# Editing a minibinder against carbonic anhydrase

The target is a carbonic anhydrase from Planctomycetia.

Target sequence: MQKLVKGIHQFQQSTFASQKRLFERLTKGQHPLALFITCSDSRIDPSLITQTDPGELFIMRNAGNIVPAYGAVAGGEAATIEYAIGVLKIRDIIICGHSHCGAMGGLLAPDQIAKLPAVKSWLGQAEATARIIEENYAHISDPQALLTATVEENVLVQIENLRTHPSVAAALMRGDVKVHGWVYKFETGQVFAYKPEQGQYVPLAETLVEPKEVPVHLPAI

Starting binder: MSLDFLLRLRDEILAAWKSANAKDREEKEKGDNSDAAKIRKFRRKRFKYYLAQQYEQIQRQLRRFQ

The predicted pose of the binder on its target:
């Protein structure tokens, strides 16, 4: 606790004091560049890896960067997504998984979470990820490669669930919103972006060449 | 949605479908049978399945302009 208290006072005396104009602007409202959906894992800091200031990201975090299908749970995720699209008029939604994801590890090894009933119940919202891995990735023998494939697959599954949300579906139909699948490797600092036509995640640096976008903007129904 | 918007989306879906098929042929010619290549092929198949569903939805909406 003492380290956090010292950090607050250091922030007030240094960062806040040197950036008073920024914090004054924030009293007038927010205009985030993106809705950033990622894991609660302490090794992931969305503002750090994107080099953004307060007010630039609208952030949603949970165990495993999970977006429940619309109506599946009475959780805050649907409200956060609706607010981001309908009120803040955000045009870019990022679902960002990460390397060494403990939630995806738990999904692959249910006995490791057997004594964590809330976690187990929550990871039930990612059952499609587990089933796709079990049925279609049986040829991967290396446990670390399987975990990586699971992290990557889960981002795609959560994108599909995101499209079931009415605010997202309507905005996609108008061409007002784009959805991005990212995976962050904290051990290398690299971010990989999913390219559907290639079937793979590629380093963001390689997207400087004219990227081929997935042009589908219609609702998932 | 306007007719022009639907026709553009249809054309973009067809272009994305052709691009995914071209990637499948390219990897088959290289003979890459690695686990990574199997995953990429599976994901392109999943993507093409999604494109087919969206194409069907667009075609239904285009009939409203006949």
């Amino acid at each position: 606790m003492q380290k956090l208290v010292k950090g607050i006072h250091q922030f007030q005396q240094s960062t806040f004091a040197s950036q008073k104009r920024l914090f004054e602007r924030l009293t007038k409202g927010q205009h985030p560049l993106a809705l950033f959906i990622t894991c609660s894992d302490s090794r992931i800091d969305p503002s750090l890896i994107t080099q953004t200031d307060p007010g630039e990201l609208f952030i949603m975090r949970n165990a495993g960067n999970i977006v429940p299908a619309y109506g599946a749970v009475a959780g805050g995720e649907a409200a956060t997504i609706e607010y981001a699209i309908g009120v803040l008029k955000i045009r870019d939604i990022i679902i960002c998984g990460h390397s060494h994801c403990g939630a995806m590890g738990g999904l692959l090894a249910p006995d490791q979470i057997a004594k964590l009933p809330a976690v187990k119940s929550w990871l039930g919202q990612a059952e499609a990820t587990a089933r796709i891995i079990e049925e279609n990735y049986a040829h991967i023998s290396d446990p670390q490669a399987l975990l990586t494939a699971t992290v990557e697959e889960n981002v795609l599954v959560q994108i599909e669930n995101l499209r079931t949300h009415p605010s997202v579906a309507a905005a996609l139909m108008r061409g007002d919103v784009k959805v991005h699948g990212w995976v962050y490797k904290f051990e290398t600092g690299q971010v990989f972006a999913y390219k559907p036509e290639q079937g793979q995640y590629v380093p963001l640096a390689e997207t400087l060449v004219e990227p081929k976008e997935v042009p589908v903007h219609l609702p998932a129904i | 949605m306007s007719l022009d918007f639907l026709l553009r989306l249809r054309d973009e879906i067809l272009a994305a479908w052709k691009s995914a098929n071209a990637k499948d042929r390219e990897e088959k010619e290289k003979g890459d049978n690695s686990d990574a290549a199997k995953i990429r092929k599976f994901r392109r198949k999943r993507f093409k399945y999604y494109l087919a569903q969206q194409y069907e939805q667009i075609q239904r909406q285009l009939r409203r302009f006949q």

Every structure and binding effect here is a computational prediction, not an experimental measurement.

## I58N

What happens when an isoleucine in the binder's second helix becomes a polar asparagine? Predicted binding is essentially unchanged. Binder I58 rests against target L218, whereas N58 has no lasting partner. Elsewhere, binder I13 leaves target V216 and binder F5 meets target R174. The L218 contact seems dispensable, and the starting sequence remains the working design.

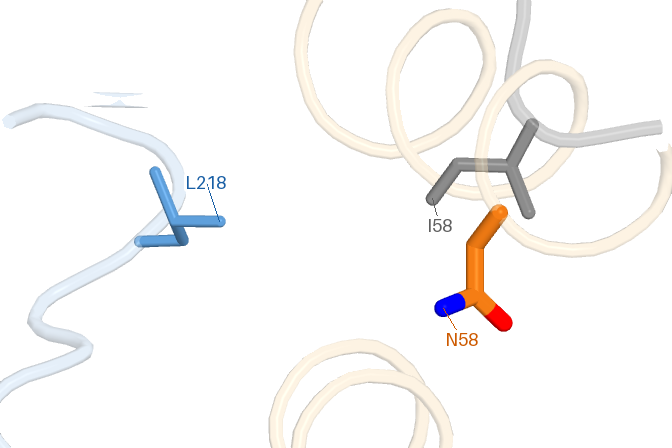
I58N beside target L218, with the old side chain in gray, the new one in orange and the target in blue. Each close-up shows one of several predicted models, with close polar atoms joined by dashes; the discussion ignores those that don't recur across predictions.

## K23Y

How does tyrosine compare with lysine at this first-helix position? Predicted binding is stronger. Binder K23 touches only target Q198, while Y23 lies against both E197 and Q198, perhaps because a broad ring covers this loop better than a flexible chain. Binder S19 also gains a hydrogen bond to target E197, and contacts shift around binder L9 and I13. K23Y enters the working design.

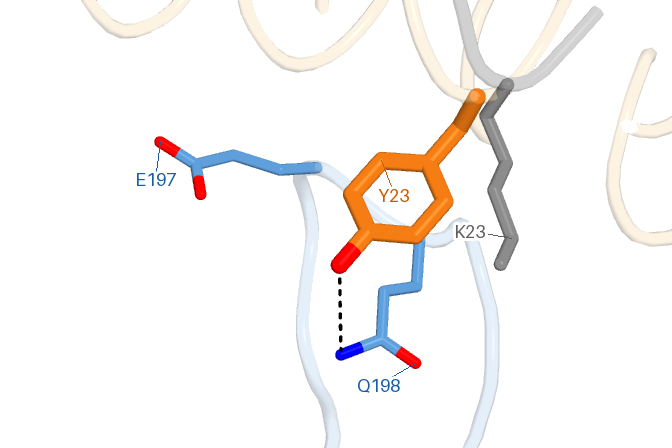
K23Y with target E197 and Q198.

## F5W+R43Y+F47M

What comes of enlarging a first-helix ring while placing tyrosine and methionine in the second helix? The candidate is heavily disfavored by the calculation, and no reliable placement emerges. In the working design, binder F5 touches target R174, and binder F47 meets target P196, E197 and I221. Binder R43 forms a salt bridge with target E152, which tyrosine cannot reproduce. That is a plausible cause, but the edits are not separated here. None is kept.

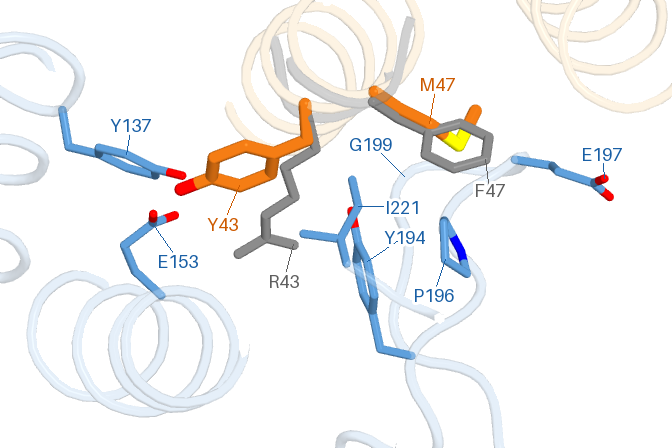
R43Y and F47M, overlaid on the earlier pose, with target Y137, E153, Y194, P196, E197, G199 and I221.

## R43S

What if the same arginine alone becomes serine? Predicted binding is weaker, and the binder's position becomes uncertain. Besides pairing with target E152, binder R43 runs alongside target L156, Y194 and G199. Serine has neither the charge nor the reach, so both may matter at this site. The working design keeps its arginine.

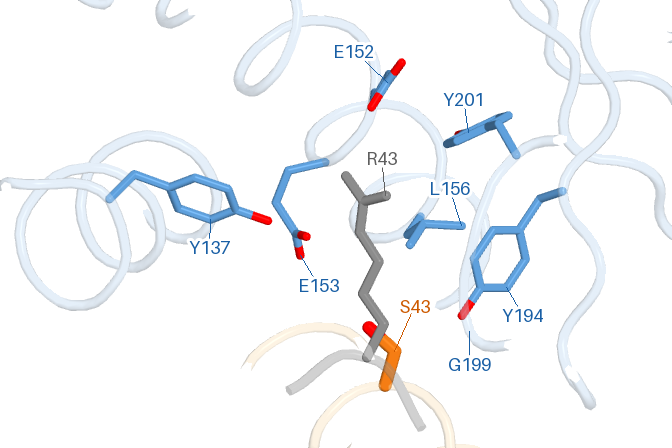
R43S amid target residues including E152, L156, Y194 and G199.

## S19A

Does it matter if a first-helix serine loses its hydroxyl? The edit is predicted to be tolerated, with no real gain or loss. Binder S19 hydrogen-bonds to target E197, and A19 still touches that residue without the bond. This suggests the bond contributes little, as is common where water can substitute for a partner. S19 stays.

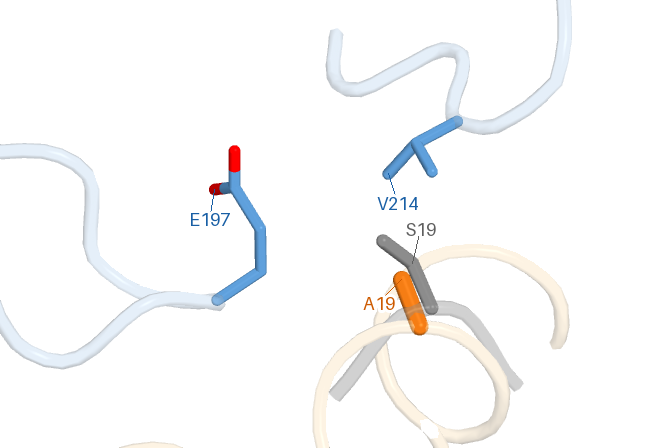
S19A near target E197 and V214.

## D35P+R64K

What do a proline and a lysine do toward opposite ends of the second helix? The modelled interface improves. Binder P35 touches target H139, as D35 does, and binder position 64 has no stable contact in either form. The binder shifts, however, and its R43 gains a hydrogen bond to the backbone of target G199. Proline's rigidity may encourage that seating, though neither edit is tested alone. Both are carried forward.

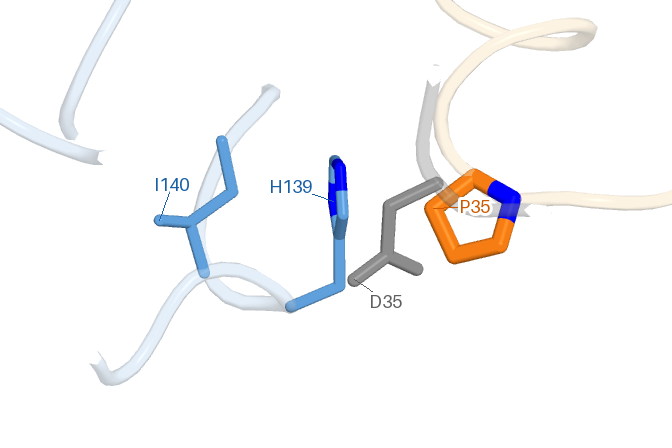
D35P next to target H139 and I140.

## F5Q+F47W+Y49D

How does the binder fare when two aromatic residues turn polar and another grows? Predicted binding is much stronger, and all three edits join the working design.

Binder Q5 gives up the phenylalanine's contact with target R174, which binder M1 now reaches. Binder W47 retains target P196 but not E197, and binder position 49 has no steady partner before or after. The pose shifts, breaking the salt bridges from binder R43 to target E152 and from binder R46 to target E153. Tryptophan's wide face often suits proline, but these contacts do not readily explain so large a gain.

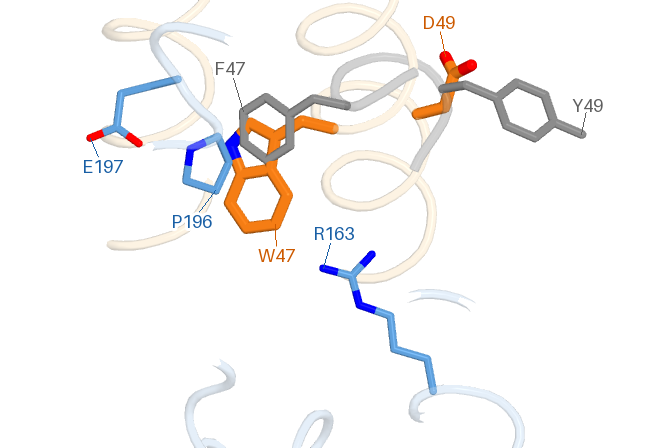
F47W and Y49D with target R163, P196 and E197.

## P35S+I39Q

What follows from two polar replacements early in the second helix? Predicted binding is reduced. Binder S35 maintains the contact with target H139. Binder Q39 stays against target Y137, as I39 does, and adds hydrogen bonds to target N136 and E153. Those bonds may not repay the cost of stripping water from glutamine, or the proline's stiffness may be missed. The pair is dropped.

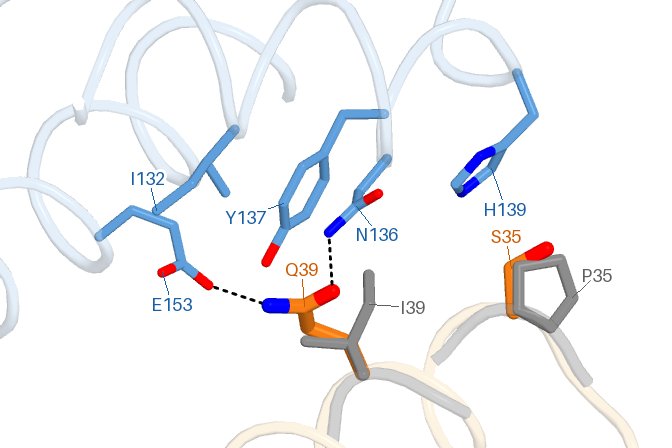
P35S and I39Q with target I132, N136, Y137, H139 and E153.

## E29D

What is the effect of shortening an acidic side chain in the first helix? Predicted binding is about the same. Neither E29 nor D29 in the binder holds on to the target, and the charge is preserved. A salt bridge appears between binder E26 and target K212 without evident benefit, so the working design stands.

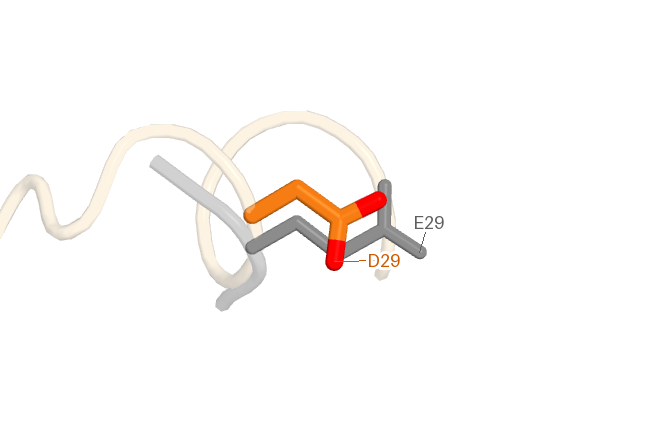
E29D, with no target residue close enough to show.

## K18W+Q54S+Y55F

How does a new first-helix tryptophan combine with two trimmed second-helix side chains? The modelled interface deteriorates. Binder K18 grazes target V216, whereas W18 settles against target V214. Binder S54 loses the glutamine's faint contact with target L172 and M173, and binder position 55 has no regular partner either way. The contacts reveal no clear culprit, and the edits are set aside.

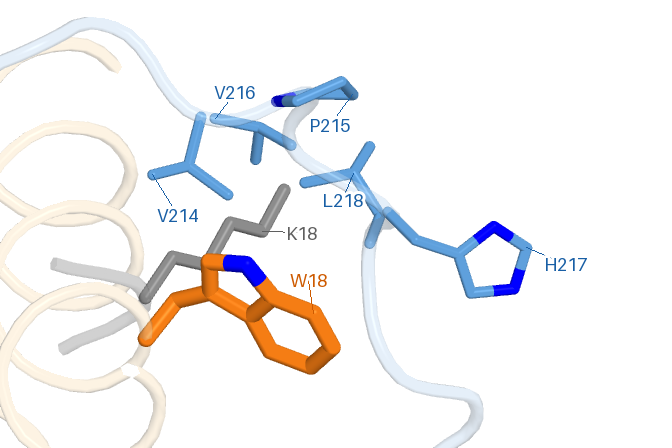
K18W along target V214, P215, V216, H217 and L218.

## R40N+Q61V

What happens with asparagine and valine at these second-helix positions? Predicted binding is much weaker. Binder R40 lies along target G199 and Q200, while N40 touches G199 and hydrogen-bonds to Q200. Binder position 61 only brushes target M173 in either form, and binder Q57 loses its contact with that methionine.

The decline comes even though binder R43 and R46 regain their salt bridges to target E152 and E153. The length or charge of R40 may matter, but the valine could share the blame. Neither edit is kept.

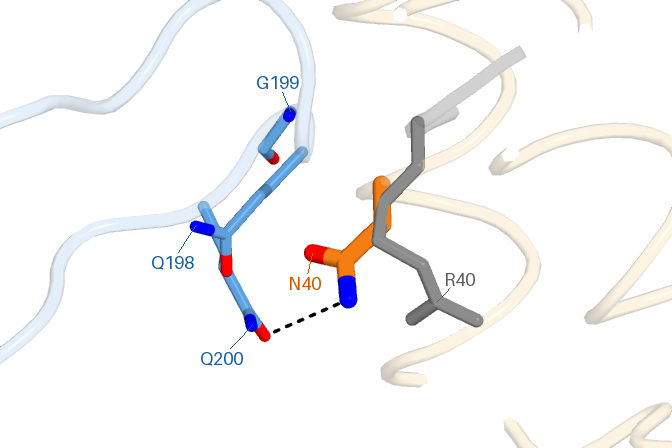
R40N beside target Q198, G199 and Q200.

## L9Y+Y50W

What does a larger, aromatic side chain in each helix bring? The pair is predicted to be advantageous. Binder L9 contacts target R174 and G175, whereas Y9 sits against target L172 and M173, plausibly a more welcoming surface for a ring. Binder W50 keeps the tyrosine's partner, target R163, and offers it a broader aromatic face.

Elsewhere, binder M1 gains target M173, binder I39 gains target N136, and binder R43 pairs with target E152 again. Credit cannot be divided between the edits, and both enter the working design.

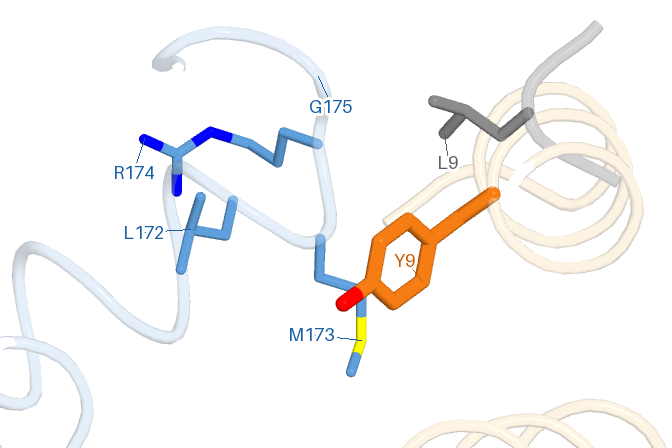
L9Y with target L172, M173, R174 and G175.

## Q5D+R40L+F42N

What results from adding an acid, removing a positive charge and replacing a ring? The combination is predicted to be severely damaging, leaving no dependable pose. Binder Q5 only skims target M173 and R174, but binder R40 lines target G199 and Q200, and binder F42 covers target I132 and N136. Disturbing those two second-helix positions seems the likelier cause, although no edit is isolated. The candidate is discarded.

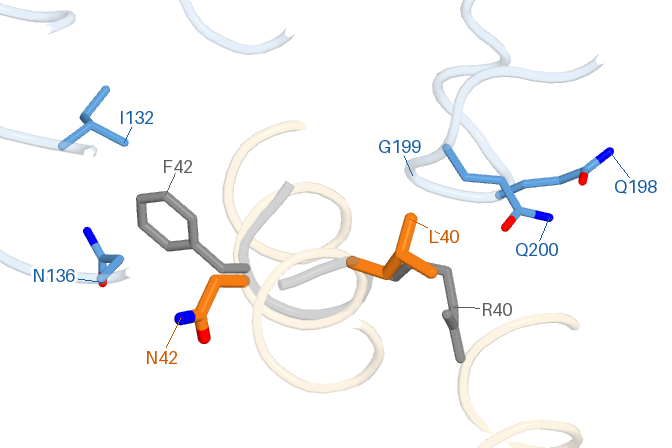
R40L and F42N, overlaid on the earlier pose, with target I132, N136, Q198, G199 and Q200.

## Q5F+L14F+W47F

How does phenylalanine perform at three positions, two of which start out with it? Predicted binding is sharply reduced. Binder F5 reaches target M173, R174, G175 and H217, but binder Y9 loses target L172 and M173, and binder M1 loses target R174, suggesting competition for one patch. Binder F47 keeps target P196 while exchanging R163 for E197 and I221. Binder position 14 remains without a steady contact. The working design takes none of these edits.

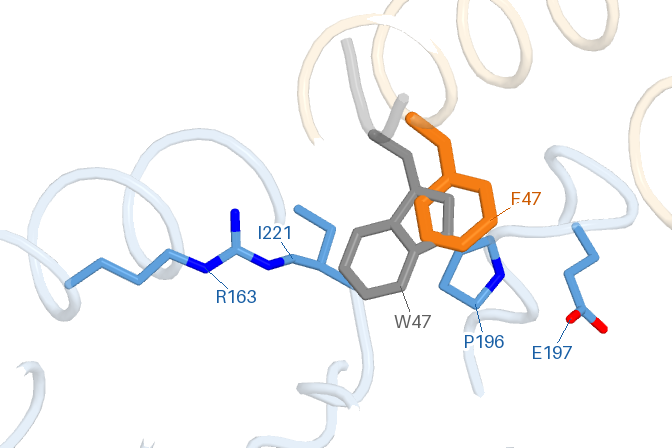
W47F with target R163, P196, E197 and I221.

## W47F+Q59N

What if that same reversal at position 47 comes with a shorter amide farther along the helix? The calculation strongly disfavors it. The binder adopts a different pose, with F47 against target E197, Q198 and G199 instead of the tryptophan's partners, R163 and P196. Binder position 59 has no lasting contact in either version. Together with the previous candidate, this suggests that the larger ring helps seat the binder. W47 and Q59 stay.

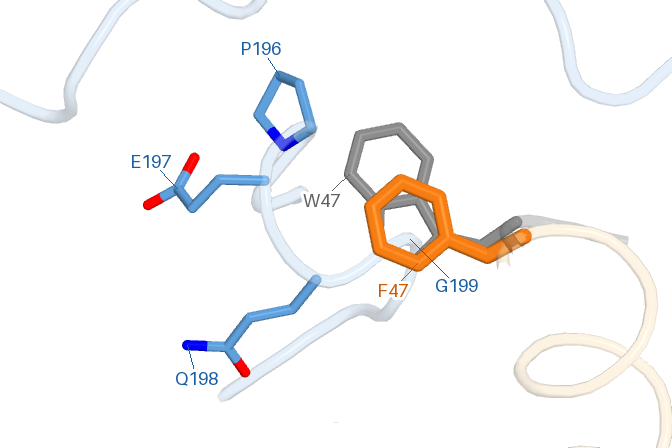
W47F with target P196, E197, Q198 and G199, the earlier binder overlaid on the new pose.

## Y9T+R40W+R43F

What happens when a tyrosine shrinks to threonine and two arginines become aromatic? Predicted binding is far weaker, with no trustworthy placement. In the working design, binder R43 forms salt bridges with target E152 and E153 and hydrogen bonds with target Y137 and the G199 backbone. Phenylalanine's side chain can supply none of these. Binder Y9 and R40 have contacts of their own to lose, so the damage may be shared. All three are retained as they are.

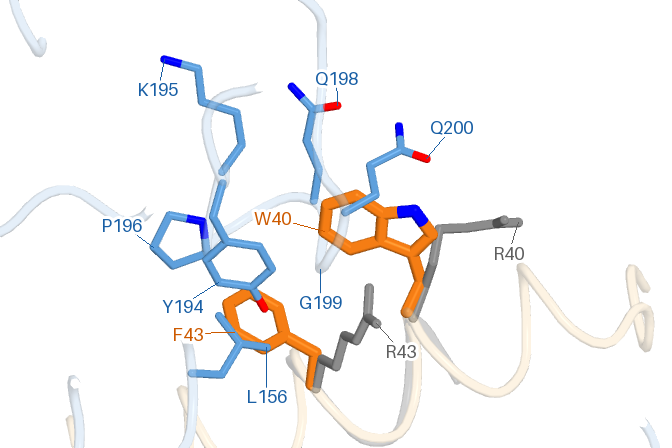
R40W and R43F, overlaid on the earlier pose, with target residues including L156, Y194, G199 and Q200.

## A15L+I39L

How does a new leucine in each helix fare? The candidate is disfavored by the calculation. Binder L15 just reaches target E213, where alanine has no stable contact. Binder L39 touches the same target residues as isoleucine: N136, Y137 and H139. Different branching could alter the fit, but the contacts do not explain the decline. Neither edit is adopted.

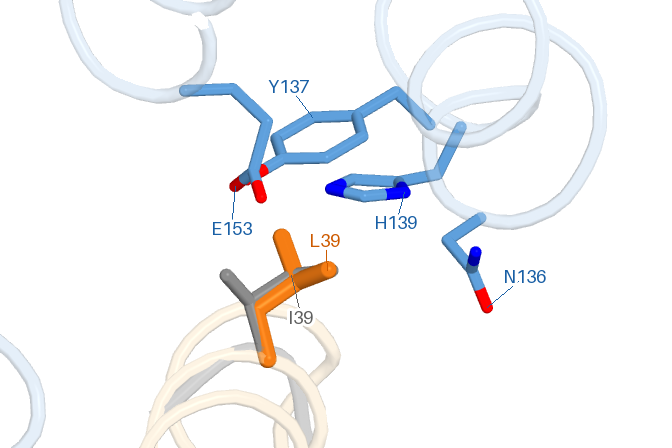
I39L with target N136, Y137, H139 and E153.

## F5Q+L9Y+K23Y+D35P+F47W+Y49D+Y50W+R64K

These accumulated edits make the best design overall. Its predicted binding is much stronger than the starting binder's, and its interface is modelled with confidence.

Final binder: MSLDQLLRYRDEILAAWKSANAYDREEKEKGDNSPAAKIRKFRRKRWKDWLAQQYEQIQRQLRKFQ

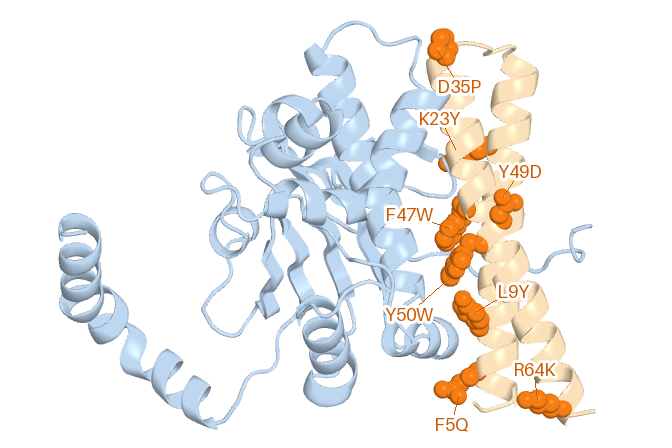
The whole complex, with the target in pale blue, the binder in pale orange and side chains that differ from the start as orange spheres.

## What this target wants from a binder

The predictions favor an arginine-rich second helix. Binder R43 has the most direct support, combining charge for target E152 and E153 with the length to lie along target L156 and Y194. Binder R40 against target G199 and Q200 also appears valuable, though it is only changed alongside other residues. Binder R44 bonds to the backbone of target Q198 and binder R46 pairs with target E153 and E160, but neither is tested.

Around those arginines, the calculation favors aromatic rings: binder Y23 on target E197 and Q198, binder W47 on target P196 and R163, binder W50 on target R163, and binder Y9 on target L172 and M173. Only Y23 shows its benefit alone. Nonpolar binder P35, I39 and F42 cover the target patch from I132 to H139.

The predictions argue against replacing binder R43 and, less directly, against replacing R40 or I39, shrinking W47 or restoring a ring at position 5. Extra hydrogen bonds and salt bridges are a poor guide by themselves, since several candidates gain them while predicted binding stays level or falls.